# Nanobody design against a family IB HAD hydrolase

The target is a family IB HAD hydrolase from Candida/Metschnikowiaceae: MAQAARTARVVVMDWDETITKRDTTALVAQTAYRCKSGLTDFSHYTKIYMDAYNMYLAKWLERNNLEQEIEFQRGLKEVEMTLISAIERDGLFKGLTKGDLAESANAVEIQPGFVEFVKKIQNESPLYILSVNWSRTLIEAALQRAGVTGITVLANELEFHGNVSTGHFESDIDIRTGCDKIVELRKIKEKHGLAVIYVGDSSGDVLPIIEADTGVVIEGGRATKYIEALGYTVDNVENKTGIVPGIYGASWKQLLHLW

The starting nanobody, numbered sequentially along its chain: QLQLQESGPGLVKPSETLSLTCTVSGGSISDSDYVWSWIRQPPGKGLEWIGHIINGRSTDYNPSLENRVTISVDTSKNQFSLKLSSVTAADTAVYYCARGNELSPPGSLDDYRGQGTLVTVSS

Structure prediction before any mutation:
């Protein structure tokens, strides 16, 4: 009883640059260009996104508390949806198959130590990926290719009729910002009634890292400066003998060792 | 670990050209999957995007500055540079270089941003 309670935790992990070495959203976009012809140049979408983001960013001086970070993340949804609407209007993904997206997963590179971590803990802890990525299909294919099973993937997805994309995104899943991530994180915690560990890397992970019972900024991640600017401490794990409540920087190997 | 460091003169005279260099270490400027950006923050104002370059693919500039801006890459030195011509006092700001991802998280420019360097335009 007491031993099981001490090890019974839910692990929720960001995907891009937390589990993967590189951002993989571009691989989703590139699938269209590999499989289709006559498309508007890829830079068209980059410009739409960067223009909207830069206009939004210009409204902000600084974020020094949790409330300001929440407001900032909430407003980013409109920026994300500007790009998504353009993609849907153009039908960029229309006609792609699940197989086309799964093929693009061959280019995904996994962070060292992740697979070993999952294999050690998957029989003890529920595992989730919580991602703003555009393709749950791509994520699941990359996990299968890495020999990883037993992770629930919460991410955006293309709408398919049968095996073929309509060019739209599913309306039932809508994870675009750090605010959306904390909504999903709370649902996960409520579902299991267990302590939650969240692992992430970047500014989009700031809110779920703070919300979790144990927040982890993965080694090489850049979220630490934002978390500290909000008044929280990010500790290191060099002298720790276990995973306890708080916010930490750690590699996958260090997390495995501390388990 | 990726590090970006701005360098260049901190004082520029009106009508001259502001010239800054960003030195990248722990990563490669040649990686065409990344967006290499210049942004600035005038005193008491929000961040203003100046422009970006994707090595070997494209360059894009803020329309309000595009007639005065050039961004370029030197792959042999792992650097990218900003030139802003015909400066005025309005160009006084802290200048940052940054790395971003093309279509994913908007905060990546904040995540992989240099320390910044103050450039004052003054007689």
């Amino acid at each position: 009883m007491a031993q099981a309670a001490r090890t019974a935790r839910v692990v929720v992990m960001d995907w891009d640059e937390t589990i993967t070495k590189r951002d993989t959203t571009a691989l989703v976009a590139q699938t269209a260009y590999r499989c289709k012809s006559g498309l508007t140049d890829f830079s068209h979408y980059t410009k739409i996104y960067m223009d909207a983001y830069n206009m939004y960013l210009a409204k902000w001086l600084e974020r020094n508390n949790l409330e300001q970070e929440i407001e900032f993340q909430r407003g980013l949804k409109e920026v994300e949806m500007t790009l998504i609407s353009a993609i849907e209007r153009d039908g960029l993904f229309k006609g792609l198959t699940k197989g086309d997206l799964a093929e693009s997963a061959n280019a995904v590179e996994i962070q060292p130590g992740f697979v070993e971590f999952v294999k050690k803990i998957q029989n003890e802890s529920p595992l989730y990926i919580l991602s703003v990525n555009w393709s749950r299909t791509l994520i699941e294919a990359a996990l299968q290719r890495a020999g990883v099973t037993g992770i629930t993937v919460l991410a955006n997805e293309l709408e398919f009729h049968g095996n073929v994309s309509t060019g739209h995104f599913e309306s039932d899943i809508d994870i675009r910002t750090g605010c959306d991530k904390i909504v999903e994180l709370r649902k996960i915690k409520e579902k299991h009634g267990l302590a939650v560990i969240y692992v992430g890397d970047s500014s989009g992970d700031v809110l779920p890292i703070i919300e979790a019972d144990t927040g982890v900024v993965i080694e090489g991640g850049r979220a630490t400066k934002y978390i500290e600017a909000l008044g929280y401490t990010v500790d290191n794990v060099e002298n720790k003998t276990g995973i306890v409540p708080g916010i930490y920087g750690a590699s996958w190997k260090q997390l495995l060792h501390l388990w | 670990q990726l590090q970006l460091q701005e360098s260049g003169p901190g004082l520029v005279k009106p009508s001259e050209t502001l010239s800054l260099t960003c030195t990248v270490s722990g990563g490669s400027i040649s990686d065409s999957d990344y967006v290499w950006s210049w942004i600035r923050q005038p005193p008491g104002k929000g961040l203003e995007w100046i422009g970006h370059i994707i090595n070997g693919r494209s360059t894009d500039y803020n329309p309000s500055l595009e007639n005065r801006v050039t961004i370029s890459v030197d792959t042999s030195k792992n650097q990218f540079s900003l030139k802003l011509s015909s400066v005025t006092a309005a160009d006084t700001a802290v200048y940052y270089c940054a790395r971003g991802n093309e279509l994913s998280p908007p905060g990546s420019l904040d995540d992989y941003r240099g320390q910044g360097t103050l450039v004052t335009v003054s007689s």

All structures and changes in binding described here come from computational prediction, not from laboratory measurement.

## CDR3 and its neighbouring loops

What does Gly107Ser, in the binder's CDR3, do to the starting design?

Result: Predicted affinity is about the same, so the starting design remains the reference, the best design so far. Gly107 only grazes target Tyr53, Ser203 and Tyr226, and serine makes similarly faint contact with target Tyr49 and Tyr53. The small side chain seems to fit without adding much.

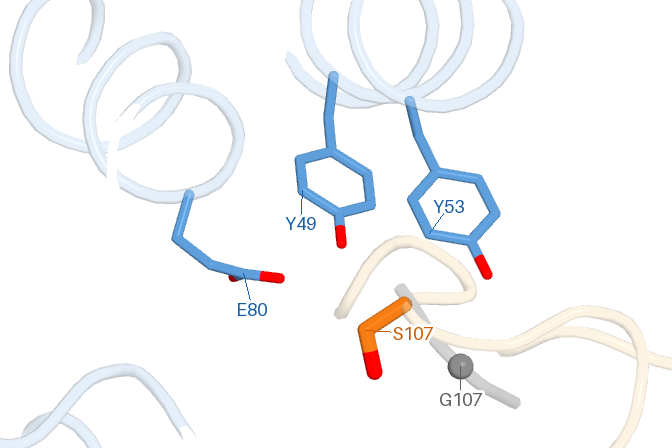
Gly107Ser near target Tyr49, Tyr53 and Glu80, with the old binder laid onto the new pose (old side chain gray, new one orange, target residues blue). Each close-up shows one of several predicted models, with close polar atoms joined by dashes; the text goes by what most predictions agree on, which may be fewer bonds.

What happens with His52Leu/Tyr112Glu, in CDR2 and CDR3?

Result: The variant ranks level with the reference and is not kept. Binder His52 rests against target Met50, which leucine hardly reaches. Binder position 112 trades packing against target Arg222 for a salt bridge to it, and the pose shifts. A gain and a loss may cancel, but the pair does not separate them.

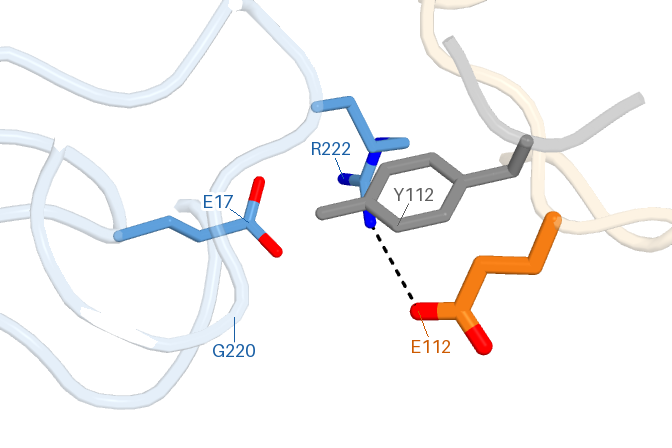
Tyr112Glu beside target Glu17, Gly220 and Arg222.

How does Tyr34Asn/Arg57Thr, in CDR1 and CDR2, fare?

Result: It ranks far worse and is dropped. In the reference, binder Tyr34 lies against target Arg22, while binder Arg57 just brushes target Phe42. The variant cannot be placed reliably on the target, so its contacts are unknown. Losing the aromatic ring beside Arg22 is a plausible cause, though either replacement could be responsible.

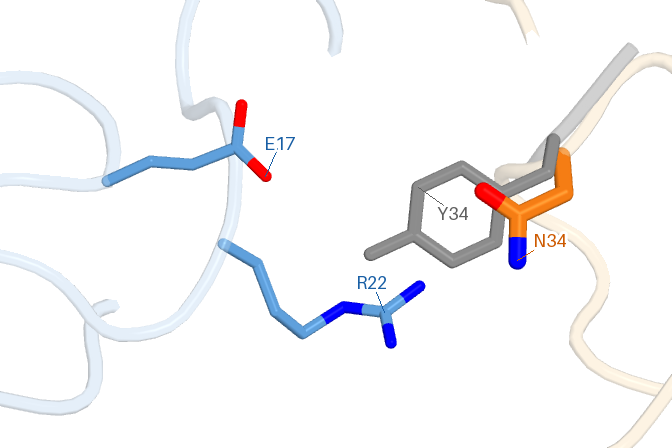
Tyr34Asn near target Glu17 and Arg22, with the variant laid onto the earlier pose.

## The middle of CDR3

What follows from Pro106Tyr in the binder?

Result: Predicted affinity is lower, and proline stays. Pro106 nestles against target Tyr49, Leu76 and Glu80. Tyrosine instead meets target Thr25, Tyr49, Leu83 and Trp134, hydrogen bonding to Trp134 and, through its backbone, to target Thr46. These contacts belong to a different pose, suggesting that the large ring does not fit the original arrangement.

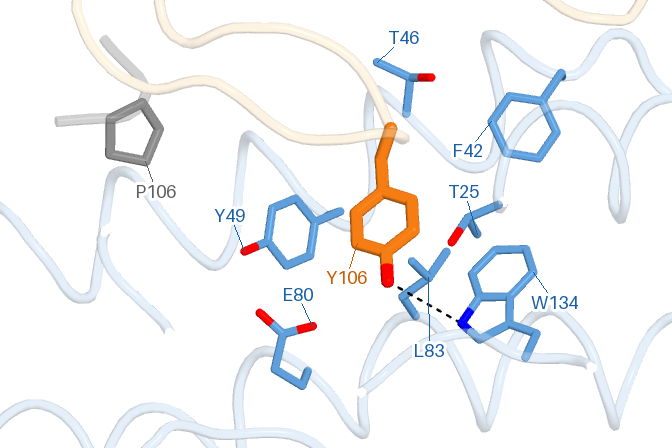
Pro106Tyr among target Thr25, Tyr49, Leu83 and Trp134, with the old binder laid onto the new pose.

What is the effect of Asn101Lys, earlier in the same loop?

Result: It is expected to hurt greatly and is discarded. Binder Asn101 sits against target Asp23, but with lysine no dependable pose emerges. A nearby acid evidently does not guarantee a favorable prediction for a positive charge. Lysine's length, or repulsion from target Arg22, might be the obstacle.

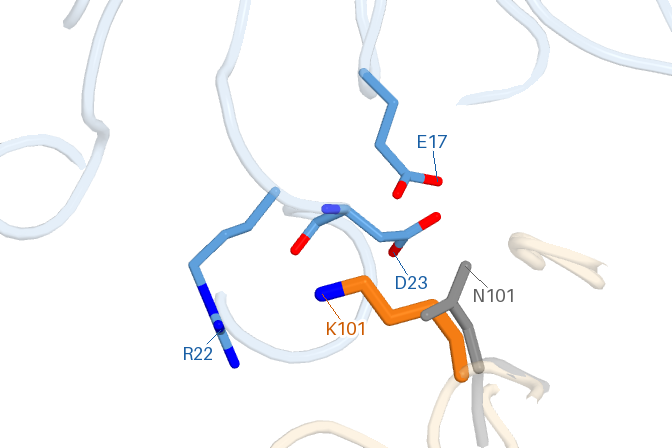
Asn101Lys near target Glu17, Arg22 and Asp23, with the variant laid onto the earlier pose.

How does Ile29Val/Pro106Ser, in CDR1 and CDR3, compare?

Result: It ranks better and becomes the reference. Binder position 29 has no lasting target contact with either side chain. At 106, proline's packing against target Tyr49, Leu76 and Glu80 gives way to a serine hydrogen bond with Glu80. Binder Leu103 also gains contact with target Ala26 and Gln30 and leaves Trp134. A small, polar, less rigid residue may let the loop settle differently, although serine's contribution is not isolated from valine's.

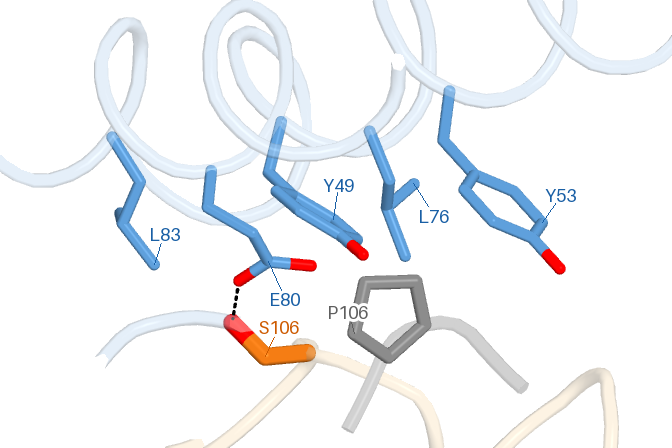
Pro106Ser with target Tyr49, Leu76 and Glu80.

What happens with Asp33Glu/Ser106Pro, which lengthens a CDR1 acid and restores the proline?

Result: Predicted affinity is lower, so neither replacement is kept. Either acid at binder position 33 forms a salt bridge with target Arg22. Proline contacts target Leu76 and Glu80 and makes a backbone hydrogen bond to target Tyr53, but cannot donate serine's bond to Glu80. Binder Ser104 also loses its hydrogen bond to target Asp23. The contacts point toward proline as the cause without proving it.

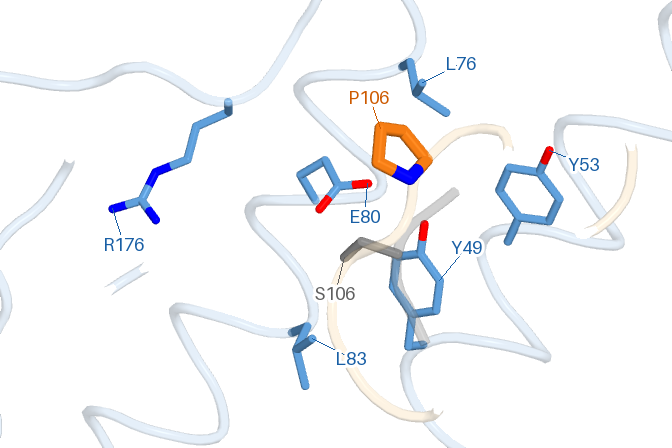
Ser106Pro with target Tyr53, Leu76 and Glu80.

What does Leu103Tyr/Gly107Ser do within CDR3?

Result: The ranking is essentially unchanged, and the reference stands. Tyrosine keeps leucine's contacts with target Ala26, Gln30 and Phe42 and adds Ala29. Serine lacks glycine's backbone hydrogen bond to target Tyr49 and only skims Asp23, while binder Ser104 loses its bond to that aspartate. The broader packing may be offset by lost hydrogen bonding.

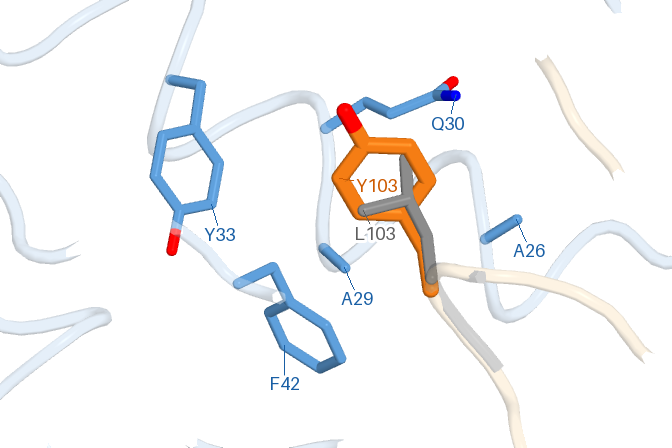
Leu103Tyr against target Ala26, Ala29, Gln30 and Phe42.

What about Gly107Ser alone, now beside the binder's Ser106?

Result: Predicted affinity holds steady, and glycine is retained. This time serine preserves the backbone hydrogen bond to target Tyr49 and also leans on target Tyr53. As in the starting design, it is tolerated without an evident advantage.

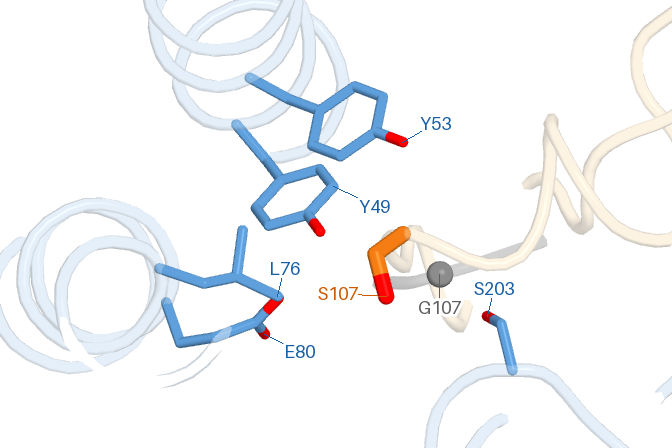
Gly107Ser near target Tyr49, Tyr53 and Glu80.

How does the binder respond to Asn101His?

Result: The variant ranks about the same and is not adopted. In this reference, asparagine makes only glancing contact with target Asp23 and Ala26, whereas histidine lies against Asp23. Histidine is shorter than lysine and mostly uncharged, which may explain why it is tolerated where lysine is not.

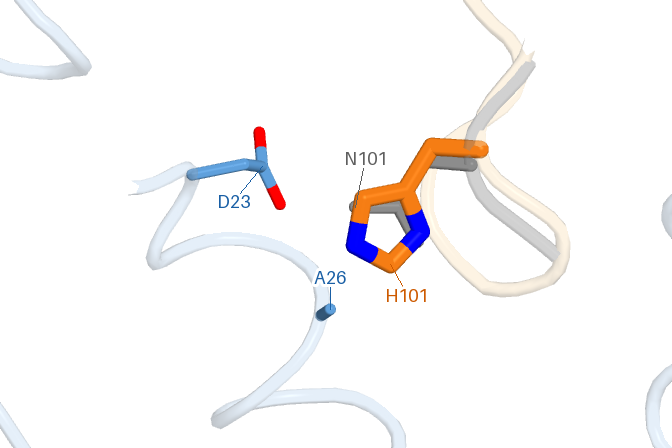
Asn101His beside target Asp23 and Ala26.

What comes of Ser106Phe in the binder?

Result: Predicted affinity is far lower, and serine stays. Phenylalanine has no hydroxyl to continue the hydrogen bond with target Glu80, and the modelled complex is too uncertain to read contacts from. Together with the earlier tyrosine variant, this suggests that aromatic bulk suits position 106 poorly.

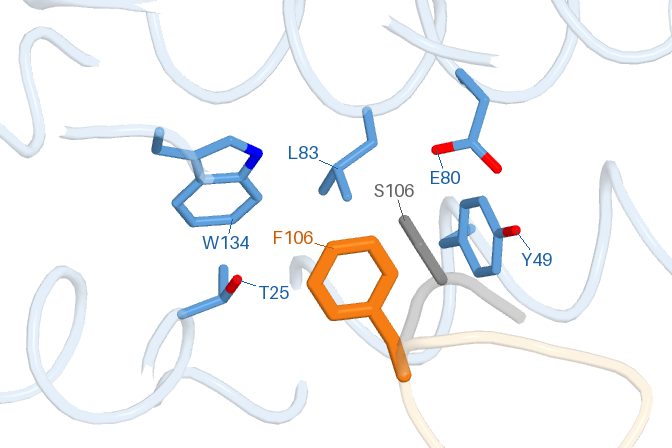
Ser106Phe with target Tyr49, Glu80, Leu83 and Trp134.

How does Gly107Leu, at the next binder position, fare?

Result: It is expected to hurt and is set aside. Glycine's backbone hydrogen bond to target Tyr49 disappears, and leucine makes only marginal contact with target Asp23 and Val132. Since serine is tolerated here, the larger branched side chain probably displaces the loop without finding useful nonpolar packing.

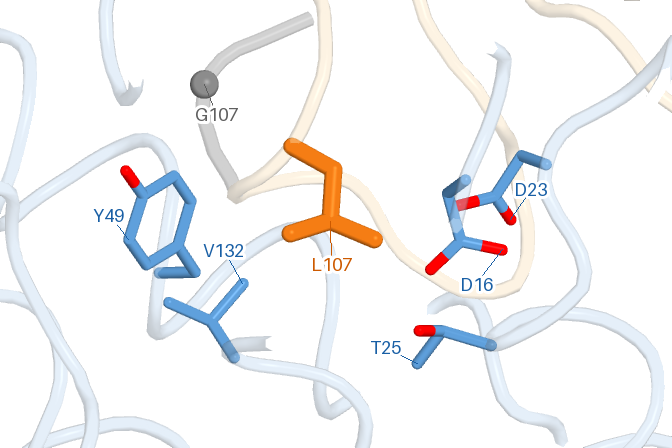
Gly107Leu near target Asp23, Tyr49 and Val132.

## The end of CDR3

What is the effect of Tyr112Asp in the binder?

Result: Predicted affinity is higher, and this variant becomes the reference. Tyrosine hydrogen bonds to target Glu17 and lies along target Arg222, whereas aspartate forms a salt bridge with that arginine. Elsewhere, binder Leu109 gains contact with target Leu57, while binder Leu2 loses its backbone bond to Arg222.

Charge pairing is a likely contributor, but the earlier glutamate at 112 also forms this bridge with no net gain. Its longer side chain, the accompanying His52Leu or the different reference could account for that.

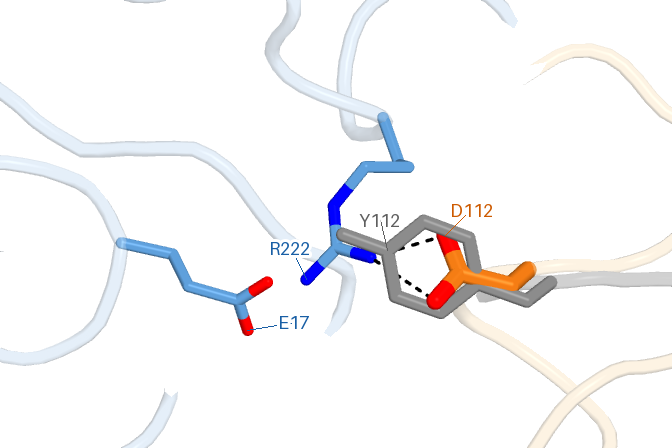
Tyr112Asp beside target Glu17 and Arg222.

What does Asp110Tyr do, nearby in the loop?

Result: It ranks far better and is carried forward as the reference. Aspartate makes a salt bridge with target Arg63 and a backbone hydrogen bond to target Tyr226. Tyrosine gives these up to pack against target Tyr53 and Leu57 and hydrogen bond to Asn54. Binder Val35 and His52 also gain contact with target Met50, although binder Ser106 loses its bond to target Glu80.

This face of the target helix offers aromatic and aliphatic side chains beside an amide. It plausibly suits tyrosine, whose ring can cover nonpolar surface while its hydroxyl finds a polar partner.

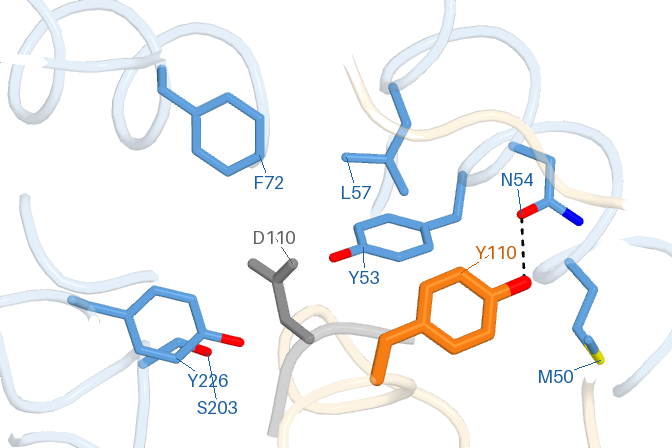
Asp110Tyr against target Met50, Tyr53, Asn54 and Leu57.

## CDR3 along the target helices, and CDR1

How does Glu102Leu/Ser106Pro in CDR3 compare?

Result: The pair is expected to hurt, so the reference stands. Leucine keeps glutamate's backbone hydrogen bond to target Thr46 and adds packing there. Proline rests against target Tyr49 and Leu83 but lacks serine's backbone bond to Tyr49. Both variants that restore proline rank worse, which casts suspicion on it, though each carries another replacement.

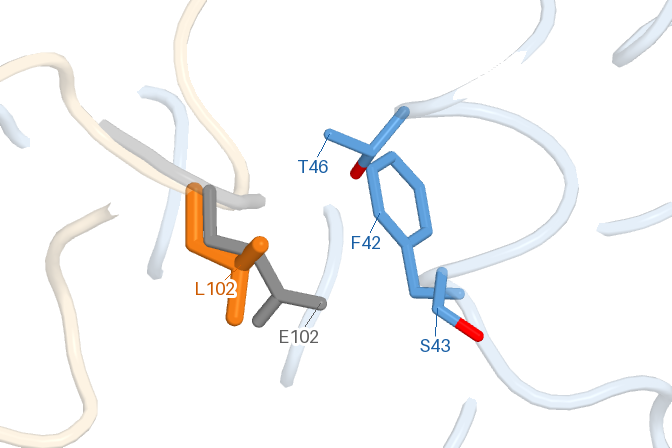
Glu102Leu near target Phe42, Ser43 and Thr46.

What happens with the binder's Leu103Tyr on its own?

Result: Predicted affinity is much the same, and leucine stays. Tyrosine again adds target Ala29 to the contacts with Ala26, Gln30 and Phe42, and binder Asp33 gains a hydrogen bond to Gln30. Leucine may already supply most of the useful packing on this patch.

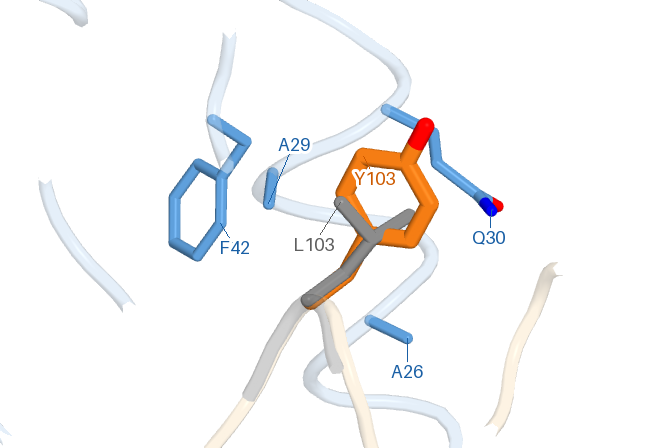
Leu103Tyr with target Ala26, Ala29, Gln30 and Phe42.

What follows from Asp31Lys/Leu109Gln, in CDR1 and CDR3?

Result: The variant ranks on a par with the reference and is not kept. Binder Asp31 forms a salt bridge with target Arg22, while lysine finds no consistent partner. Glutamine at 109 lies against target Met50 and Tyr53, as leucine does. The bridge may be dispensable because binder Asp33 and Tyr34 also engage Arg22, though the two replacements could mask each other.

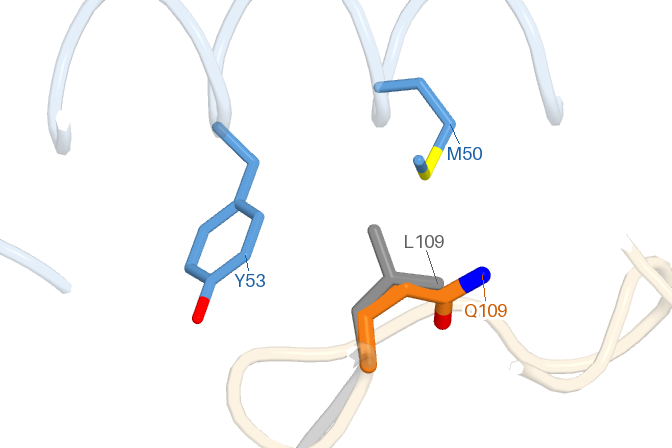
Leu109Gln beside target Met50 and Tyr53.

## The whole interface

The best design carries Ile29Val/Pro106Ser/Asp110Tyr/Tyr112Asp. It ranks far better than the start, and its interface is modelled with confidence.

Its sequence is: QLQLQESGPGLVKPSETLSLTCTVSGGSVSDSDYVWSWIRQPPGKGLEWIGHIINGRSTDYNPSLENRVTISVDTSKNQFSLKLSSVTAADTAVYYCARGNELSPSGSLYDDRGQGTLVTVSS

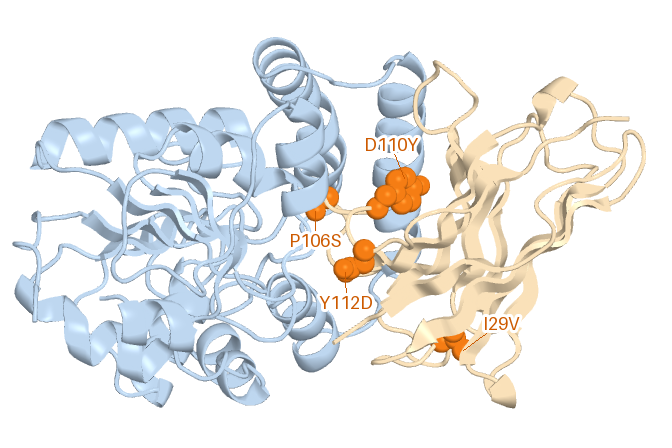
The final complex, with the target pale blue, the binder pale orange and side chains that differ from the start as orange spheres.

The predictions favor an interface carried mainly by CDR3. The clearest preferences are tyrosine at binder position 110, against target Tyr53, Asn54 and Leu57, and aspartate at 112, paired with target Arg222. Between them, the unvaried binder Asp111 hydrogen bonds to target Ser203 and Tyr226.

In the middle of the loop, they favor small residues whose backbones can bond to target Tyr49: serine at binder position 106 and glycine at 107, where serine is also tolerated. Binder position 103 accepts leucine or tyrosine against target Ala26, Gln30 and Phe42, and position 101 accepts asparagine or histidine beside target Asp23. Outside CDR3, binder Asp33 and Tyr34 hold target Arg22, while binder Leu47, Trp49, His52 and Asp60 line the target helix from Lys47 to Leu57.

The predictions disfavor lysine at binder position 101, aromatic rings at 106 and leucine at 107. Less certainly, because the evidence comes from paired replacements, they also argue against restoring Pro106 or giving up Tyr34.